Side-chain replacements in a nanobody directed at an Actinomycetota ferredoxin

A binder for this site on ferredoxin from Actinomycetota has to cover exposed hydrophobic side chains while accommodating the polar backbone and acidic groups around them. Burying the former is generally favorable, whereas taking water away from the latter carries a cost unless the binder supplies new partners. All structures and binding outcomes described here come from computation, and none has been measured.

Target sequence: MIKIYVDMDKCQHYGQCVFEAPEVFQLNADDKLEYQAEAPDDMLADLESAADVCPMQAIFLTKE

Starting nanobody (VHH) sequence: QWQLVESGGGLVQAGGSLRLSCTASGFTGDFSLAGWYRQTAGNEREWVAFIYVSGNTYYADSVKGRFTISRDNAKNTVYLQMNSLKPEDTAVYYCAATALEEPSVAHWGQGTPVTVSS

Backbone model:
């Protein structure tokens, strides 16, 4: 299981992570990022790509 | 299920212009995020531009001031107006979008090739 944390103080709501992992990261009607706090282990590659494309490096992943 | 279809790509001389279109066939809702990526052979897709629910737009630094993203909600279409084209803009351009009613599902177009000759 992978835990996801987004530092919302750093997050500028760039949508690049959405297209890397749309099951986890979404934009809402107010142009703000929402995300799932947990994901299956088989999503690790997509989640790492989402964290890498984040311009503010606001996405943190922990494998449990 | 709705689909994205790109058009407007082609061959153009450096300094020229093209307008890309992306139409969501079978779509009846609102986009939560829509935009364009581009890809050259052997490289990862590069983000180009996004348009948000609010109508706010954001651009990659490499295209800022030359490209304009817009949308026509009545036609479920997103546009990319590309001006002052450079050979470095040569790529396959992909439309991508998510919908407010199903934001966890991303749709991608099949791509439209753009070639800018010097």
């Amino acid at each position: 299981m992978i835990k996801i944390y987004v530092d919302m103080d750093k997050c500028q709501h760039y949508g690049q992570c959405v297209f890397e992992a749309p099951e986890v990261f979404q934009l809402n009607a107010d142009d703000k990022l929402e995300y799932q706090a947990e994901a299956p282990d088989d999503m690790l590659a997509d989640l790492e790509s989402a964290a890498d494309v984040c311009p503010m490096q606001a996405i943190f992943l922990t494998k449990e | 299920q709705w689909q994205l279809v790109e058009s407007g790509g082609g061959l153009v001389q450096a300094g020229g212009s093209l307008r890309l279109s992306c139409t969501a066939s079978g779509f009846t809702g609102d986009f939560s995020l829509a935009g364009w990526y581009r890809q050259t052979a052997g490289n990862e897709r590069e983000w180009v531009a996004f348009i948000y629910v609010s109508g706010n737009t954001y651009y990659a630094d490499s295209v800022k001031g030359r490209f304009t993203i817009s949308r026509d909600n009545a036609k479920n279409t997103v546009y990319l107006q590309m001006n002052s084209l450079k050979p470095e803009d040569t790529a396959v351009y992909y439309c991508a979008a998510t919908a407010l009613e199903e934001p966890s599902v991303a749709h991608w177009g099949q791509g439209t090739p753009v070639t800018v000759s010097s």

Numbering is sequential along each chain and follows no antibody scheme; residues belong to the binder unless assigned to the target. In the starting model, target F19 projects from a helix and meets binder L33, Y37, F50, A96, T98, A106 and W108. The CDR2 residues Y52, V53 and S54 gather around target D31, while L100 and P103 in CDR3 reach target A29 and Q26, respectively. Each step modifies the running best, initially the starting design, and is compared with it.

Binding with A97I, L100H and P103Y is predicted to worsen. In the running best, A97 grazes target F19, and L100 and P103 rest against target A29 and Q26. The variant has no reliable placement on the target, so the loss cannot be traced to any one of these CDR3 replacements. None is kept.

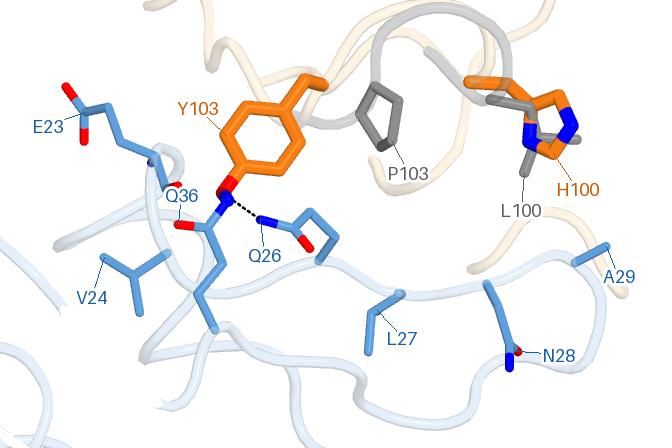
P103Y and L100H near target Q26, N28 and A29, with old side chains gray, new ones orange and target residues blue. The close-ups each come from a single predicted structure, whose polar contacts are dashed; the description keeps to bonds found in a majority of the models.

A96L appears in the models to impair binding to the target. The alanine methyl at the base of CDR3 lies against target F19. Leucine adds a branched group that may crowd this ring, although the resulting complex is too uncertain to show it. Alanine stays.

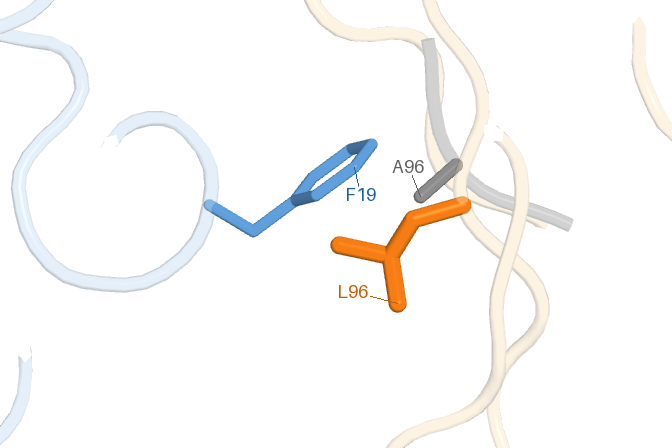
A96L beside target F19.

A96W is predicted to weaken binding to the target severely. An indole replaces the same methyl next to target F19, and no dependable arrangement emerges. A larger penalty than with leucine suggests that space matters more here than added hydrophobic surface.

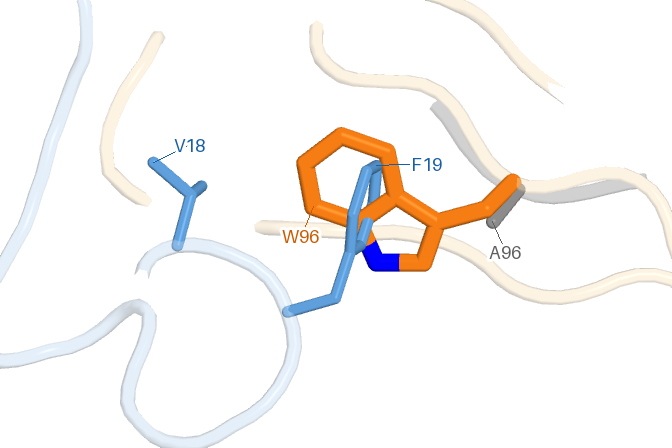
A96W laid onto the earlier design's pose, with target V18 and F19.

S32R, Y52F and L100F together greatly weaken predicted binding. S32 in CDR1 originally just reaches target L27, Y52 hydrogen-bonds to the backbone of target H13 and G15, and L100 contacts target A29. The replacements enlarge the side chains at 32 and 100 and remove the tyrosine hydroxyl, but without a trustworthy complex their effects cannot be separated.

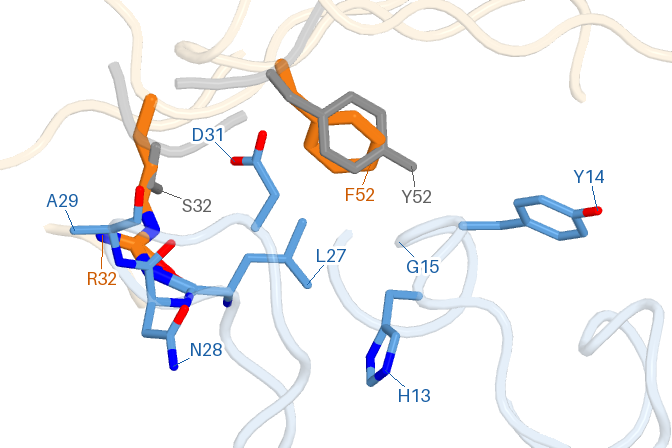
Y52F and S32R with target H13, G15, L27 and D31.

Binding with Y52F, T98A and S104G is expected to hold. F52 loses the hydrogen bonds to target H13 and G15 but still lies against target L27 and D31. A98 makes less contact with target F19 than threonine does, while G104 gains a backbone-to-backbone hydrogen bond with target P22 and L100 reaches target N28. The tyrosine hydroxyl seems dispensable here, though gains may be masking losses. The running best is unchanged.

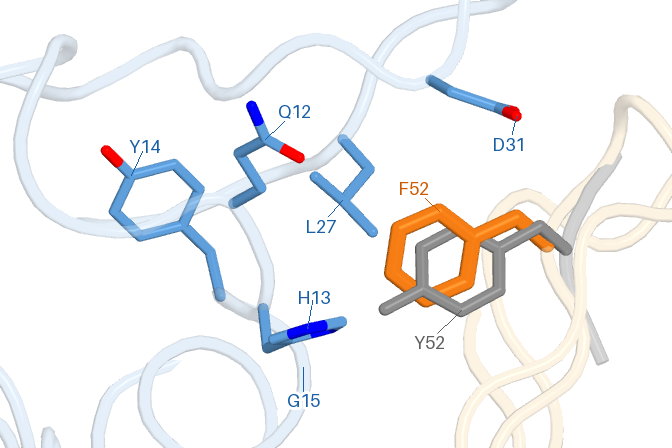
Y52F among target H13, G15, L27 and D31.

The pair S32N and N56S appears to have no effect on modelled binding to the target. N32 gains a hydrogen bond to the backbone of target L27, and position 56 stays at the fringe of target D31. Elsewhere, T98 and L100 lose their contacts with target F19 and A29, which may offset the new bond. Neither replacement is carried forward.

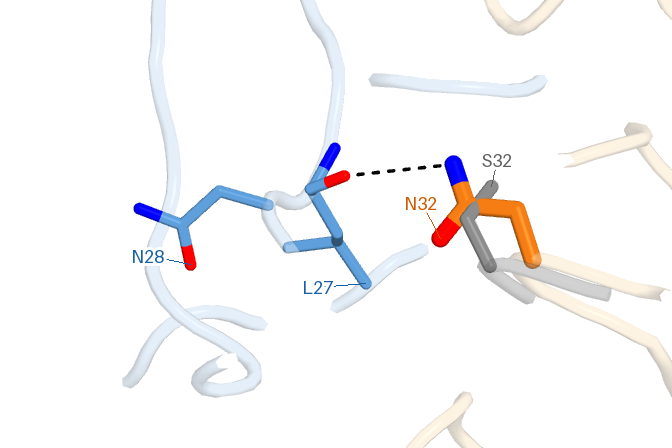
S32N beside target L27 and N28.

L33F with A97M is predicted to weaken binding to the target sharply. L33 in CDR1 nestles among target G15, V18, F19 and L27, whereas A97 is marginal to the interface. A rigid ring may fit poorly in the space that leucine fills, but the variant cannot be placed with confidence, and methionine may contribute.

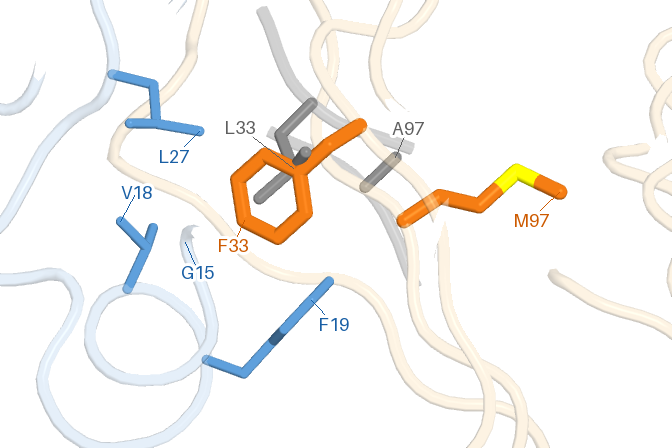
L33F and A97M with target G15, V18, F19 and L27.

L100G weakens computed binding. Glycine removes the side chain that leans on target A29 and gives the CDR3 backbone more freedom. Either effect could account for the loss, and the uncertain structure does not distinguish them.

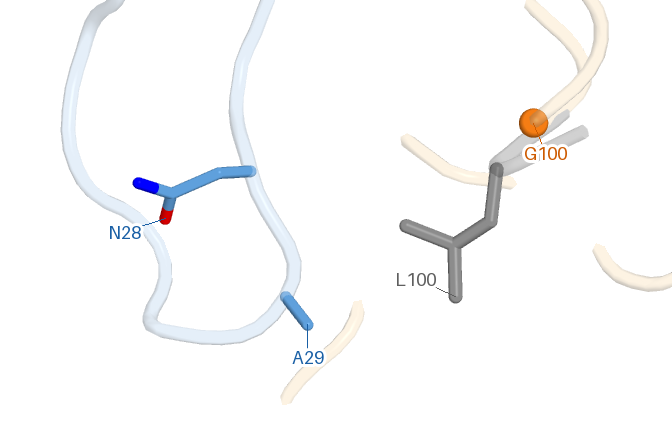
L100G near target N28 and A29.

Binding with T98V, P103G and S104G holds in the prediction. Valine, similar in shape to threonine, keeps the contact with target F19, while G103 gives up most of proline's contact with target Q26. G104 again bonds to the backbone of target P22; S32 settles against target L27, and Y52 loses its bond to target H13. The exchanges seem to balance, and the starting design remains the running best.

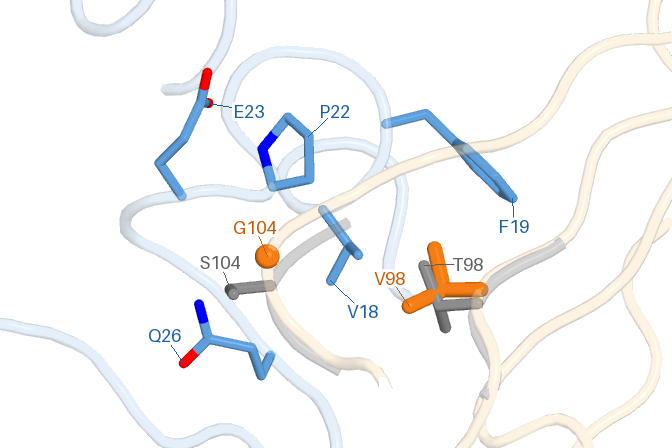
S104G and T98V with target F19, P22, E23 and Q26.

Y52D appears to impair modelled binding to the target severely. Besides bonding to the target backbone, tyrosine lays its ring against target L27 and D31. Aspartate removes that ring and would bring a negative charge close to target D31. No reliable complex results, but the earlier tolerance of phenylalanine points to lost packing, repulsion or both.

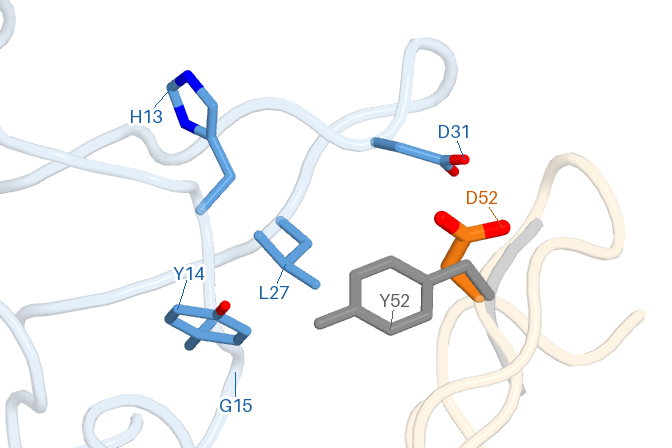
Y52D laid onto the earlier design's pose, with target H13, G15, L27 and D31.

F50I is expected to weaken binding to the target. F50 in CDR2 spans target G15, Q16 and F19. Isoleucine is also hydrophobic, but its shorter, branched shape probably covers this surface less well than a flat ring. Its own contacts remain unresolved.

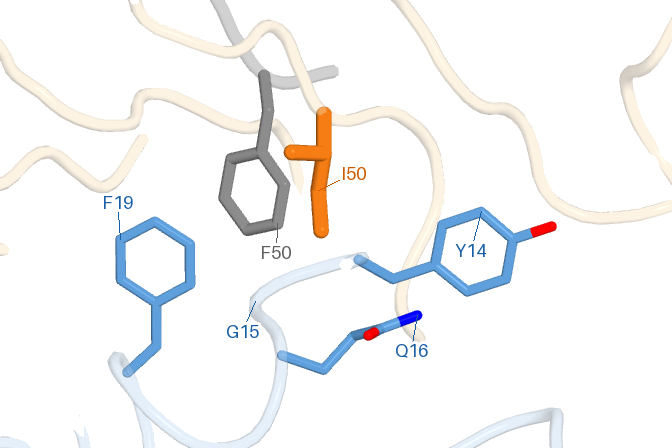
F50I facing target Y14, G15, Q16 and F19.

L33Y, S54T and T98Q greatly weaken predicted binding. The original L33 and T98 both touch target F19, and S54 hydrogen-bonds to target D31. Larger, polar groups could disturb the hydrophobic cluster, and branching at 54 could disturb the bonding, but the model is too uncertain to identify a cause.

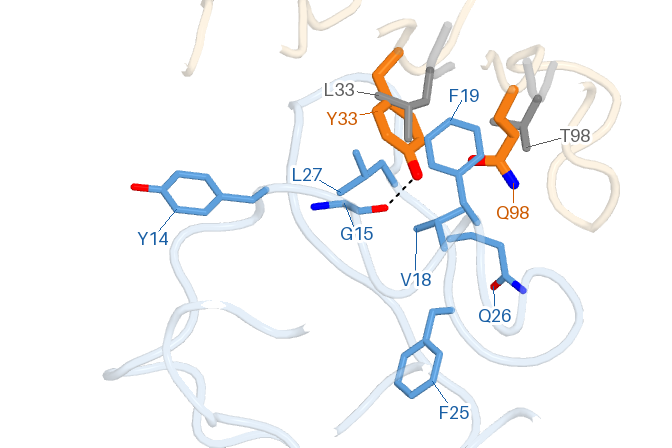
L33Y and T98Q with target G15, V18, F19 and L27.

Binding with A96F is predicted to worsen greatly. A benzyl group replaces the methyl beside target F19, and the complex again loses definition. Leucine, tryptophan and phenylalanine each do harm as single replacements, which supports the inference that position 96 has little spare room.

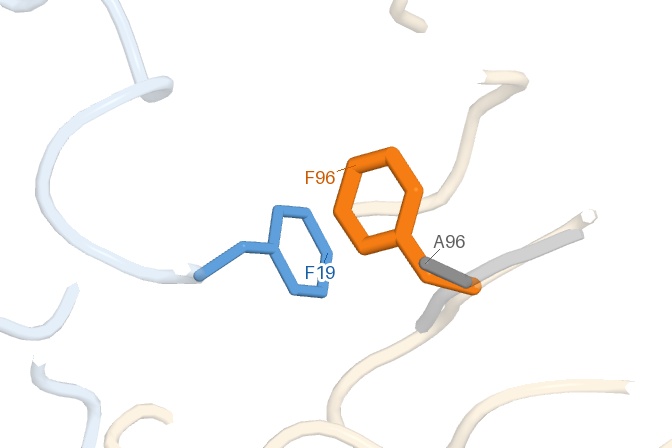
A96F laid onto the earlier design's pose, with target F19.

V53F appears in the calculation to improve binding to the target. Like valine, F53 contacts target A29 and hydrogen-bonds through its backbone to target D31. Elsewhere, L100 gains contact with target N28, and Y52 loses its bond to target H13. The ring may cover the target loop more fully, although the contacts alone do not explain the gain. This variant becomes the running best.

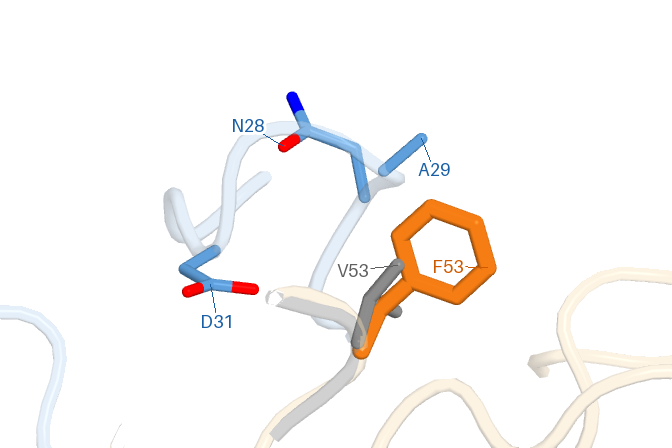
V53F beside target N28, A29 and D31.

P103K with S104G is predicted to strengthen binding to the target. Proline's contact with target Q26 gives way to a glancing approach of lysine to target E34, and G104, like serine, only skims target P22, E23 and Q26. Longer-range attraction to this acidic edge or a more relaxed CDR3 could help, but no firm new contact accounts for the result. Both replacements join F53 in the running best.

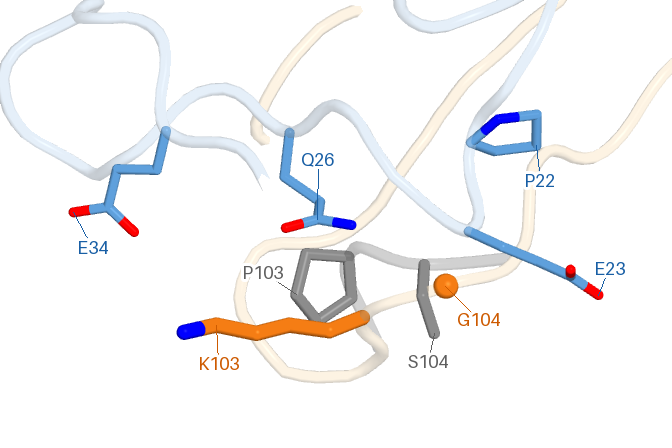
S104G and P103K with target P22, E23, Q26 and E34.

Y52F on its own has essentially no effect on predicted binding. In the current running best, Y52 touches target Y14 and bonds to its backbone. Phenylalanine loses these interactions but keeps those with target L27 and D31. N56 gains a bond to target D31, Y58 shifts from target Y14 to H13, and F50 and T98 lose contact with target Y14 and F19, respectively. The ring thus seems to matter more than the hydroxyl. Tyrosine is retained.

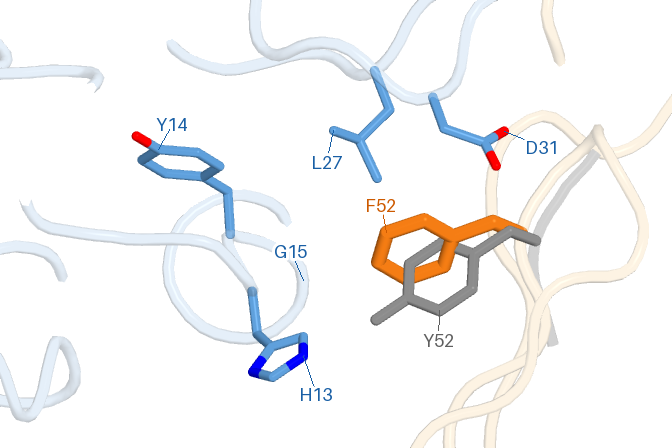
Y52F with target H13, Y14, L27 and D31.

Binding with F50T and K103Y is computed to worsen greatly. F50 covers target Y14, G15, Q16 and F19, whereas threonine makes no persistent contact. Y103 lies against target Q26 but removes the positive charge near target E34. The vacated surface at 50 is a plausible cause, consistent with F50I, though the lost charge may add to it. Both replacements are dropped.

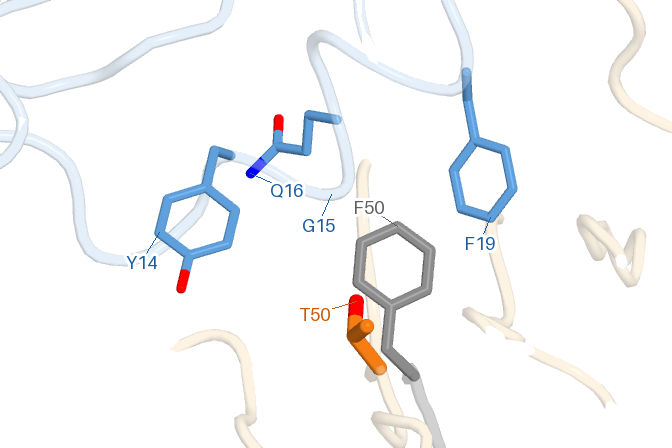
F50T facing target Y14, G15, Q16 and F19.

F50H, Y58V and K103R together appear to improve modelled binding to the target greatly. Histidine keeps a flat ring against target G15, Q16 and F19 and adds a hydrogen bond to the backbone of target Y14, a residue from which V58 largely withdraws. Unlike lysine, R103 forms a salt bridge with target E34, and it also lies along target Q26 and hydrogen-bonds to it. Meanwhile, Y52 moves from target Y14 to H13, N56 bonds to target D31, and T98 loses contact with target F19. Better pairing of polar groups probably contributes, but no replacement is isolated. All three enter the running best.

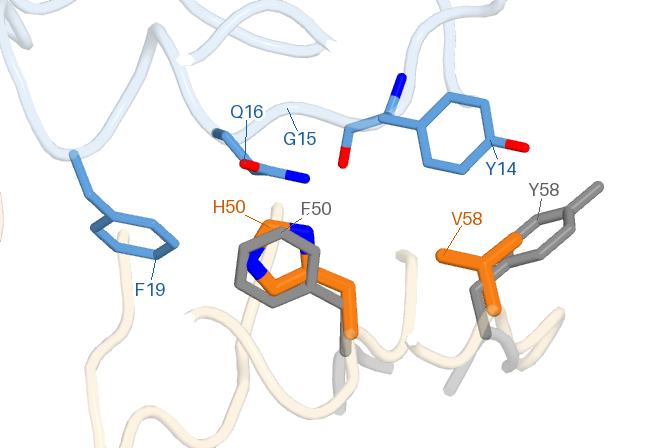
F50H and Y58V with target Y14, G15, Q16 and F19.

L33I, S54D and R103Y are predicted to weaken binding to the target severely. Isoleucine changes the shape of the side chain among target G15, V18, F19 and L27. Aspartate puts a like charge where serine bonds to target D31, and tyrosine cannot keep the salt bridge to target E34. Any of these could be costly, and no credible complex is available to decide among them. The running best stands.

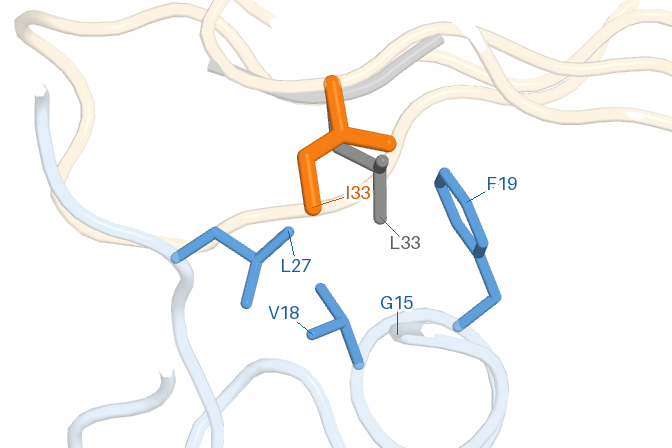
L33I laid onto the earlier design's pose, with target G15, V18, F19 and L27.

The highest-ranked variant carries F50H, V53F, Y58V, P103R and S104G relative to the start. Its interface is modelled with confidence, and its predicted binding is far better than that of the starting design.

Final sequence: QWQLVESGGGLVQAGGSLRLSCTASGFTGDFSLAGWYRQTAGNEREWVAHIYFSGNTVYADSVKGRFTISRDNAKNTVYLQMNSLKPEDTAVYYCAATALEERGVAHWGQGTPVTVSS

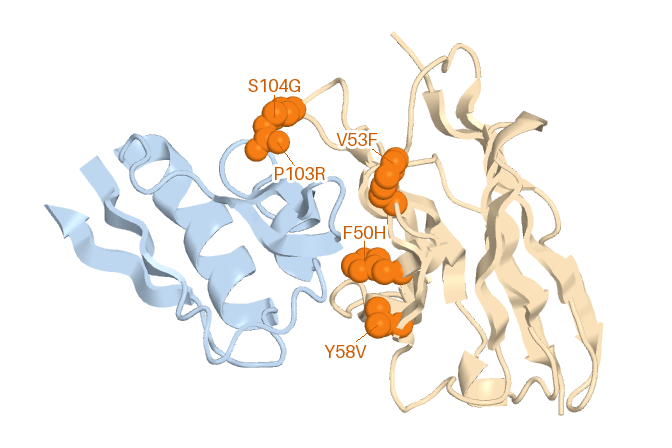
The whole final complex, with the target pale blue, the binder pale orange and side chains that differ from the start as orange spheres.

The predictions favor a binder that fits closely around target F19, with leucine at 33 and a small alanine at 96. Y37, A106 and W108 complete this cluster and W47 meets target Y14 and Q16, although these positions are never varied. Position 50 does best with a flat ring, and histidine there can also bond to the target backbone. Position 52 calls for an aromatic ring against target L27 and D31, with the hydroxyl optional. Around this core, the models favor phenylalanine at 53 and leucine at 100 against target A29, neutral hydrogen-bonding side chains at 54 and 56 toward target D31, and a long cationic side chain at 103 toward target Q26 and E34. The support for H50, V58, R103 and G104 comes only from combined replacements.

The predictions disfavor bulk at 96, loss of the ring at 50, aspartate at 52 and glycine at 100. Less directly, the combined steps also argue against aromatic or differently branched side chains at 33, a negative charge at 54 and tyrosine at 103.